Biochemist: The site that interests me has a loop tryptophan, with a phenylalanine three residues along. It belongs to a DUF2911 domain-containing protein from a Cytophagales bacterium, and the binder is a 77-residue minibinder.

Target sequence: MHRTFTATLLLCLITLSAFAQEPLKPKQSPLDMRTYKFEDGTYMKVIYSRPHKRGREVFGELVPYDKIWRTGANQATELTITGPVWFGEQALAAGTYTVFSIPQKDQWTLILNGDLGQWGAFNYAQDQDVLRVTVPVVNTPESWEPFTIDFEQFENHVDMVLIWDRTKVAVSISQQEQ

Starting binder: NRLLEVIARILEKLGVKGADKATLANEFLQDDLPASTVVRGIVDIAQHQGKPVTRSSITDEEKEELKRGVDEYLAKQ

Predicted structure:
């Protein structure tokens, strides 16, 4: 009787543990989408997962310098542009691109890559790069807990800004002349 | 790191190339780490290399090993 109850309890605990393996929890790196539309109707959309600092040191530690980065969390960041633009000073056709980056202390290399649907940068292939632009780091006065991508409008262009911790980079995006 | 060893073993079994531990640390230890997220990452990586892999290609025993690896990693944070 007691041994039978003990074995049954242990089996129940094992099965309850198996069910407990699947509880839903809030995502630590939630999905976000930011958009911008130029006056000519050209539309931009960035979709990314937003990692949070959570007391960690970010660039140089959690995100090593000099190594390819998915520019977010989980799936690699993707940028869609519906018409031709200048991305920095380089022509960029309409399309969807994976956004990789190589952080360095004083600058980042931002990379648009034609290979979509990637987890992290695991399968990154440089021969699929469409363009690269180097942008300077500006330090922010306060630490940003979530990695943040947004569009900041100016008179003749928009900046795609990327901010995490005390690091900010930006790339100018503008309509092509027509 | 036990989690990275489990991930590497599963990726090798699935025929995935390029799964050294430094790479796996960069790809898996920066993110959310529920075992379901790790499983999704493994499947996505393998599918991207053209492997005929789905979530069912990872056995329940392997998923349990990933869960334990995640729990051990988080307990050390």

How do they meet?

Structural biologist: Every structure and binding outcome here comes from a model rather than a measurement. The site is mostly loops. The binder's second and third helices lie against target Phe122 and Trp119, while binder Glu27 and Asp31 form salt bridges with target Arg70.

Biochemist: The first step makes three replacements in the binder: Thr23→Val, Gln30→Asp and Lys67→Asn. Is that variant preferred over the start?

Structural biologist: No, the start is predicted to bind better, so it remains the working design. Position 30 gains a salt bridge with target Arg70 but loses hydrogen bonds to Trp69 and the Leu62 backbone. Val23 still rests on target Phe122, and Asn67 only grazes target Glu22. No single replacement can be blamed.

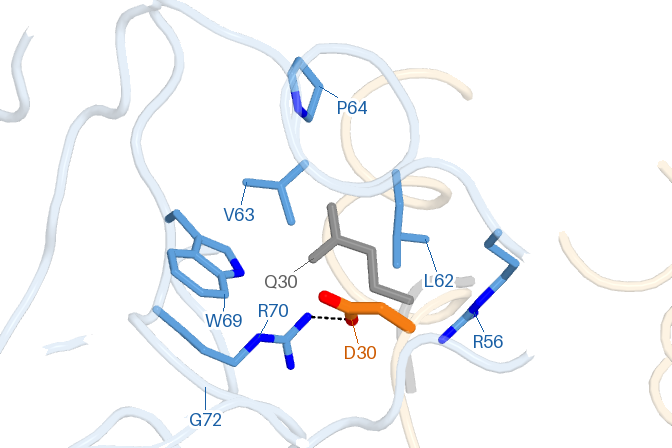
Gln30→Asp near target Leu62, Trp69 and Arg70, with the old side chain gray, the new one orange and target residues blue. Only one of the repeated predictions is pictured each time, with dashes for its possible hydrogen bonds; some don't hold up in repeat predictions, and the text doesn't count them.

Biochemist: Is Ala22→Glu with Asp44→Ser and Lys67→Glu better, worse or the same?

Structural biologist: Better, by prediction, and all three enter the working design. Binder Glu22, in helix 2, makes a new salt bridge with target Lys67. Ser44 touches target Trp119 more lightly than the aspartate, and binder Glu67 sits near the like-charged target Glu22. The salt bridge is a plausible contributor, but it isn't tested alone.

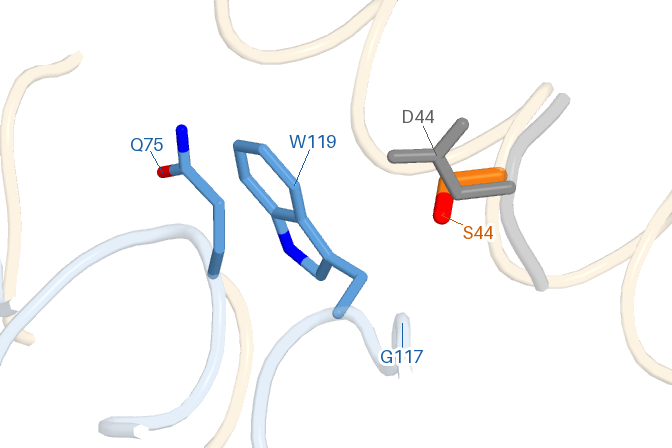
Asp44→Ser beside target Gln75, Gly117 and Trp119.

Biochemist: How would binding shift with Glu27→Lys, Ile45→Phe and Glu64→Ala?

Structural biologist: It would probably weaken greatly, so these are dropped. The model finds no reliable arrangement for the complex. Lysine would put a positive charge by target Arg70, and phenylalanine could crowd the space Ile45 fills against target Trp119 and Phe122, but both are guesses. Binder Glu64 has no steady contact to lose.

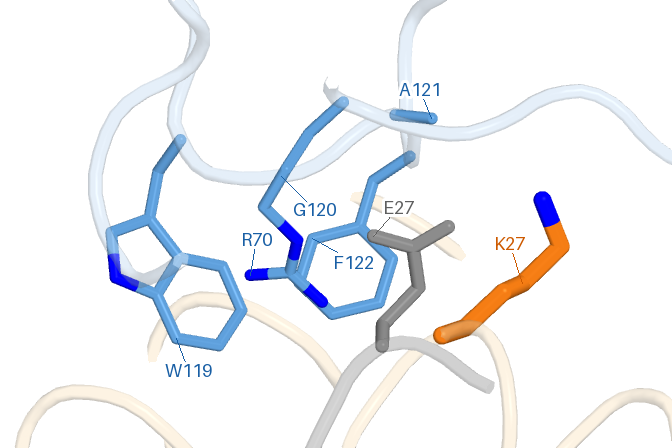
Glu27→Lys with target Arg70 and Trp119 through Phe122.

Biochemist: Tell me whether Glu27→Asp alone affects binding.

Structural biologist: It doesn't appear to in the prediction, and Glu27 stays. The shorter acid loses the salt bridge with target Arg70, yet hydrogen-bonds to the backbone of Ala121 and Phe122. Backbone amides are good partners for a carboxylate, so that pairing may matter more than the bridge.

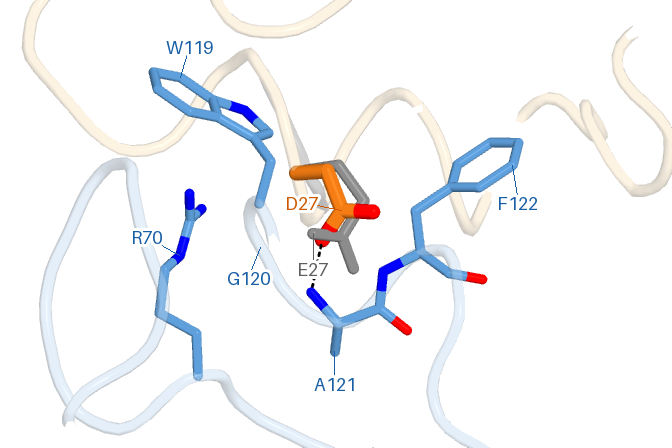
Glu27→Asp with target Arg70, Ala121 and Phe122.

Biochemist: Is the binder worse after Glu27→Leu, Ser36→Asp and Arg40→Lys?

Structural biologist: Yes, it is predicted to bind far worse, and none is kept. Leucine still lies against target Phe122 but cannot hydrogen-bond through its side chain. Position 36 loses its hydrogen bond to target Glu22, and Lys40 makes no lasting contact. The binder shifts, pulling its Val16 and Thr23 off Phe122 and breaking the bridge to target Lys67. Losing the acid is a likely cause, though not an isolated one.

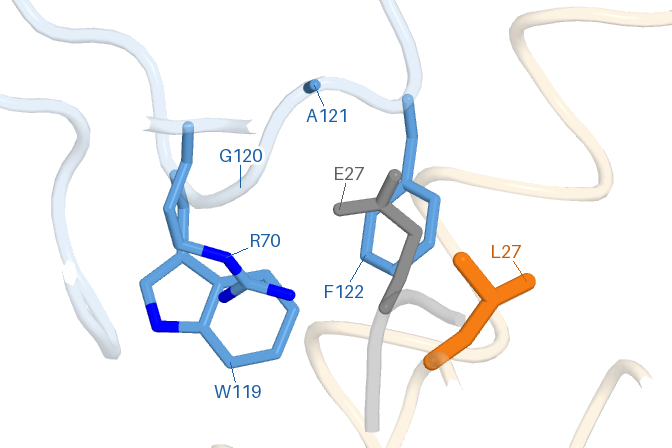
Glu27→Leu with target Arg70, Ala121 and Phe122.

Biochemist: Does Asp32→Tyr reduce affinity?

Structural biologist: No, predicted affinity seems steady, and Asp32 stays. From the loop after helix 2, the aspartate hydrogen-bonds to target Gln28, Ser29 and Asn74. Tyrosine instead leans on target Arg54 and Arg56, perhaps an even trade.

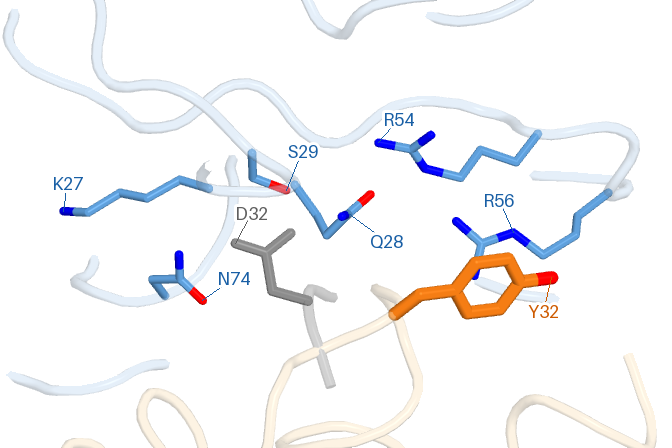
Asp32→Tyr with target Gln28, Ser29, Arg54 and Arg56.

Biochemist: Would Gln30→Tyr be preferred over the working design?

Structural biologist: No, neither is predicted to bind better, so glutamine remains. The ring settles among target Pro51, Leu62, Arg70, Ala73 and Trp164. It keeps a hydrogen bond to Trp69 and exchanges the Leu62 backbone bond for one to Gly72. There is room here, but filling it brings no evident gain.

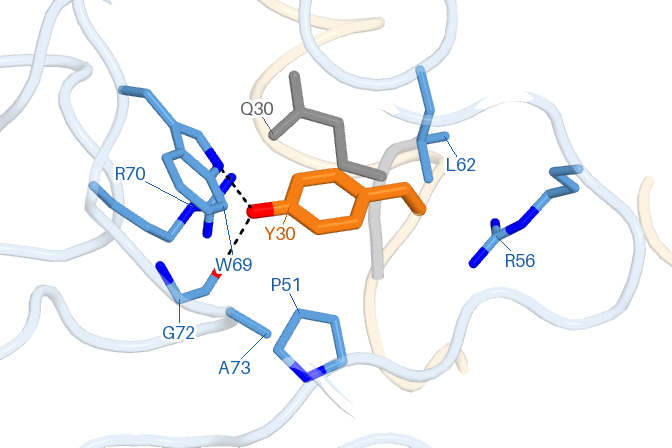
Gln30→Tyr with target Pro51, Leu62, Trp69 and Gly72.

Biochemist: And is Asp32→Thr better, worse or the same?

Structural biologist: The same, as modelled, and it isn't adopted. Threonine gives up the aspartate's hydrogen bonds and rests on target Trp119. Neighbouring binder residues 31 and 33 pick up bonds to target Ser29, Arg56 and Gln28, which may compensate.

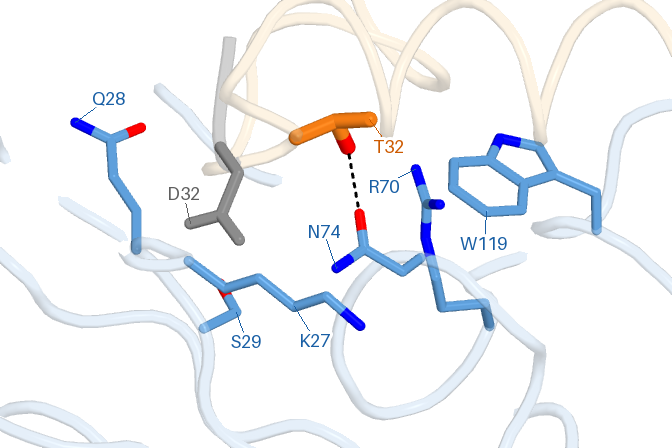
Asp32→Thr with target Gln28, Ser29, Asn74 and Trp119.

Biochemist: What would Asp31→Ala do to binding?

Structural biologist: It would probably strengthen it, and Ala31 joins the working design. This loop position loses its salt bridge with target Arg70 and its hydrogen bond to the Asn74 backbone. The alanine packs against target Trp119, as binder Phe28 now does, and binder Glu27 gains a bond to the Phe122 backbone, although a few other contacts lapse. My inference is that shedding a charge, which is costly to bury, lets the binder close around the tryptophan.

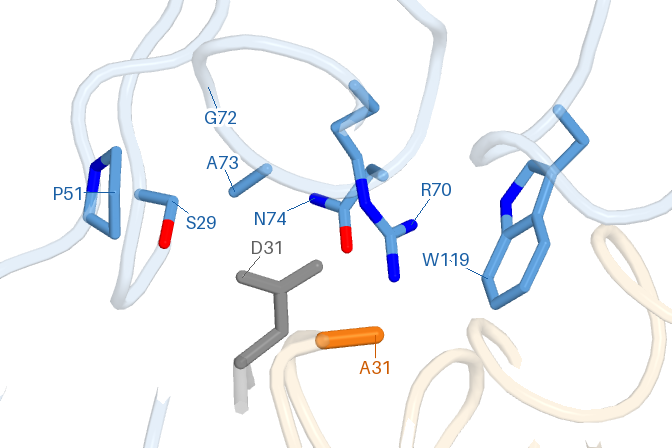
Asp31→Ala with target Arg70, Asn74 and Trp119.

Biochemist: Does Pro34→Leu, in the same loop, have an effect?

Structural biologist: It seems to: predicted binding improves, and Leu34 is carried forward. Proline only brushes target Gln28, whereas leucine lies against target Lys25. A lysine's long hydrocarbon stem can make a good nonpolar partner, which may explain the gain.

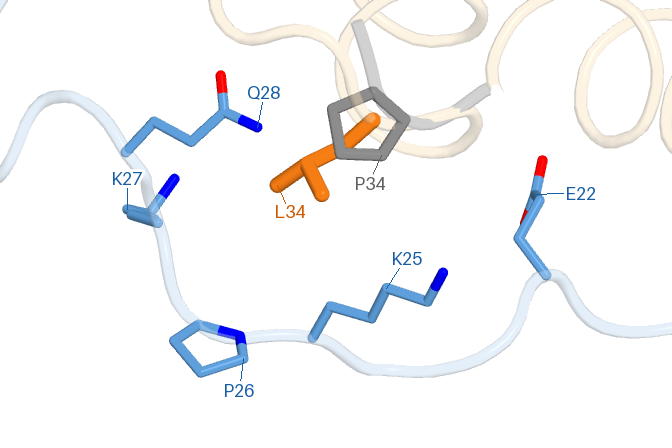
Pro34→Leu with target Lys25 and Gln28.

Biochemist: Do Gly41→Val, Gln49→Ser and Glu67→Leu make a worse binder?

Structural biologist: Yes, far worse in the prediction, so the working design stands. Val41 presses on target Trp119, which glycine hardly reaches. Ser49 keeps a hydrogen bond to target Asn123, and Leu67 has no steady contact. Binder Leu34 leaves target Lys25, and binder Glu27 loses its bond to the Phe122 backbone. Valine may wedge the surfaces apart, but the three effects can't be separated.

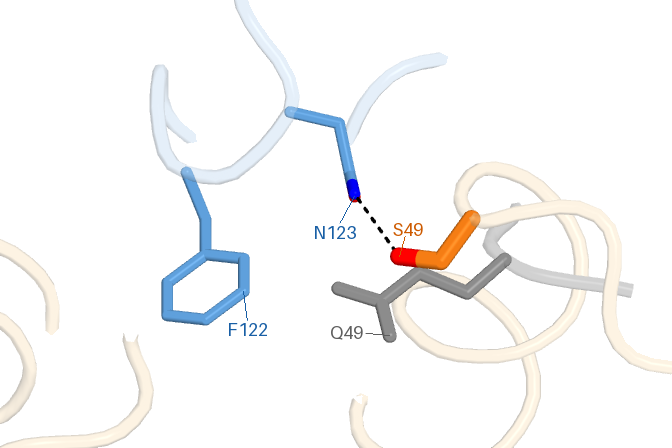
Gln49→Ser with target Phe122 and Asn123.

Biochemist: Does Ser44→Gln lower affinity?

Structural biologist: No, computed affinity holds about level, and serine stays. Both residues touch target Trp119 from helix 3. Glutamine adds a hydrogen bond to target Gln75, but such a bond may merely replace one to water.

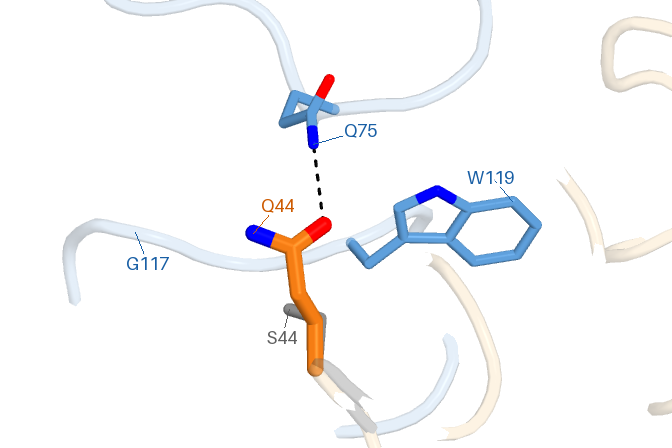
Ser44→Gln with target Gln75 and Trp119.

Biochemist: Would Phe28→Gly be favored over the working design?

Structural biologist: No, the working design is expected to bind far better and is retained. Glycine removes the ring lying against target Trp119, and binder Ala31 loses that contact too, though Thr37 gains one. Glycine may also loosen helix 2.

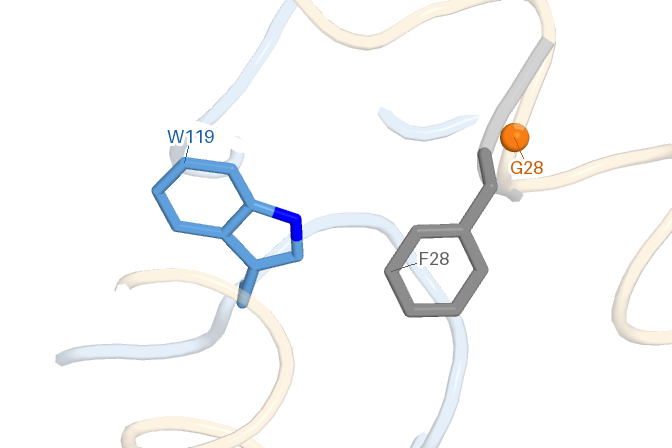
Phe28→Gly beside target Trp119.

Biochemist: Is Gln49→Asp better, worse or the same?

Structural biologist: Worse, by prediction, so Gln49 stays. The aspartate scarcely reaches target Asn123, and the hydrogen bonds to that residue from both position 49 and the binder's Ile45 backbone disappear. Length alone may not explain it, since the earlier serine keeps its bond; the charge may be unsuitable.

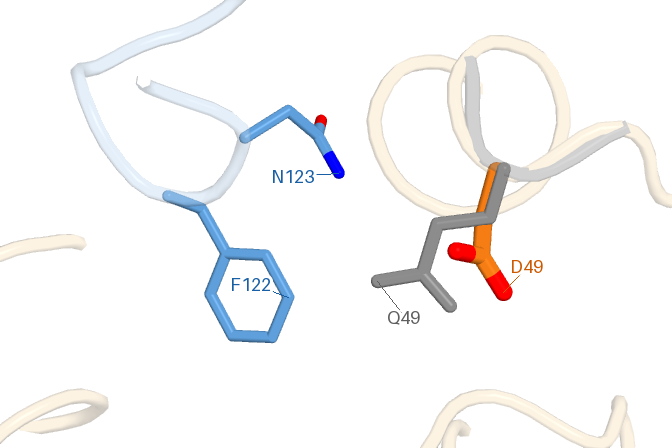
Gln49→Asp with target Phe122 and Asn123.

Biochemist: How would binding shift with Phe28→Trp?

Structural biologist: It would likely weaken, so phenylalanine remains. Both rings pack against target Trp119, and the contacts don't explain the difference. The larger ring may simply fit less well.

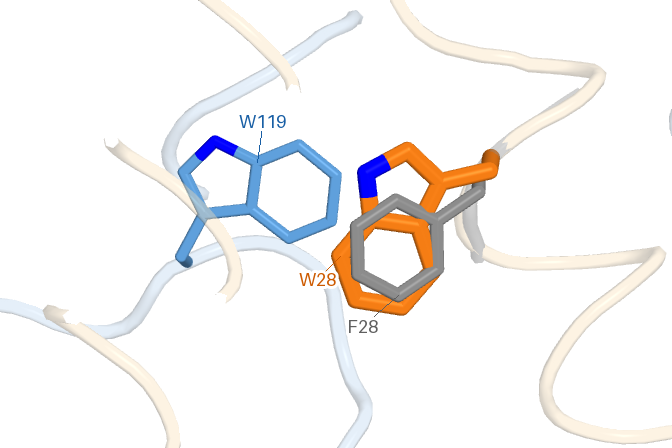
Phe28→Trp beside target Trp119.

Biochemist: Tell me whether Glu27→Tyr affects binding.

Structural biologist: It seems to: predicted binding weakens greatly, and it is set aside. Tyrosine packs along target Gly120 to Phe122 and hydrogen-bonds to the Ile68 backbone. But it loses the Arg70 salt bridge and the bonds to the Ala121 and Phe122 backbone. Since aspartate manages without the bridge, those backbone bonds look like the more important loss.

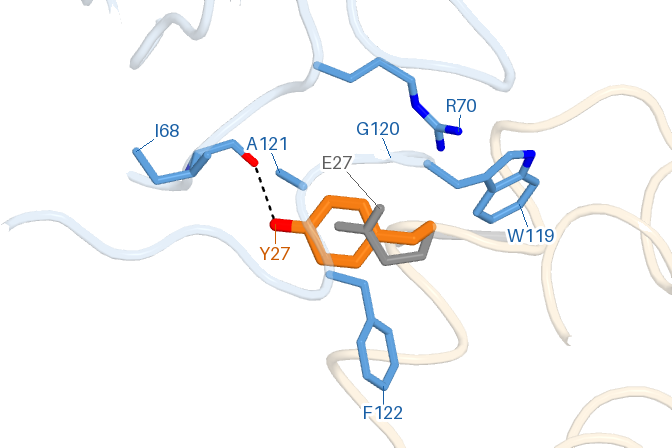
Glu27→Tyr with target Ile68, Arg70, Ala121 and Phe122.

Biochemist: Is the binder worse after Phe28→Met?

Structural biologist: Yes, it is modelled to bind worse, and Phe28 stays. Methionine makes only glancing contact with target Trp119, and binder Asp32 loses a hydrogen bond to target Asn74. Alongside glycine and tryptophan, this suggests that phenylalanine's size and shape matter, beyond being nonpolar.

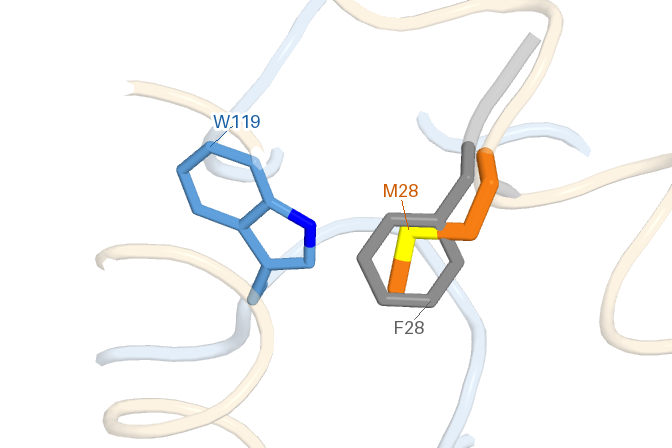
Phe28→Met beside target Trp119.

Biochemist: Which design is best overall?

Structural biologist: The one carrying Ala22→Glu, Asp31→Ala, Pro34→Leu, Asp44→Ser and Lys67→Glu. It is predicted to bind far better than the start, with a confidently modelled interface.

Final binder: NRLLEVIARILEKLGVKGADKETLANEFLQADLLASTVVRGIVSIAQHQGKPVTRSSITDEEKEELERGVDEYLAKQ

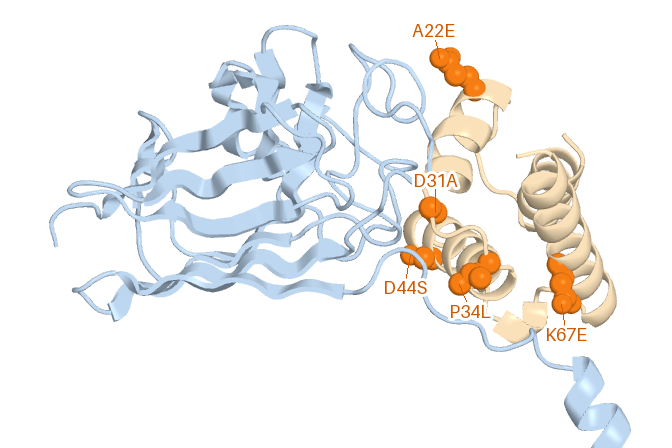
The whole final complex, with the target pale blue, the binder pale orange and side chains that differ from the start as orange spheres.

Biochemist: So what does this target want from a binder?

Structural biologist: The predictions favor nonpolar cover for its two aromatic residues. Binder Phe28 and a small Ala31 meet target Trp119; binder Val16, Ala19 and Thr23 meet Phe122; and Ile45 touches both. They also favor an acid at binder position 27, bonded to the backbone of target Ala121 and Phe122.

Around that core, they favor binder Leu34 against target Lys25 and Gln49 bonded to target Asn123. Binder Glu22 pairs with target Lys67, although its benefit is seen only within a group. Positions 30, 32 and 44 tolerate some variety, with no predicted gain from tyrosine at 30, tyrosine or threonine at 32, or glutamine in place of Ser44.

The predictions argue against losing the acid at 27, exchanging Phe28 for something smaller or larger, and placing aspartate at 31 or 49. Extra bulk at 41 or 45 is suspect, but appears only alongside other replacements.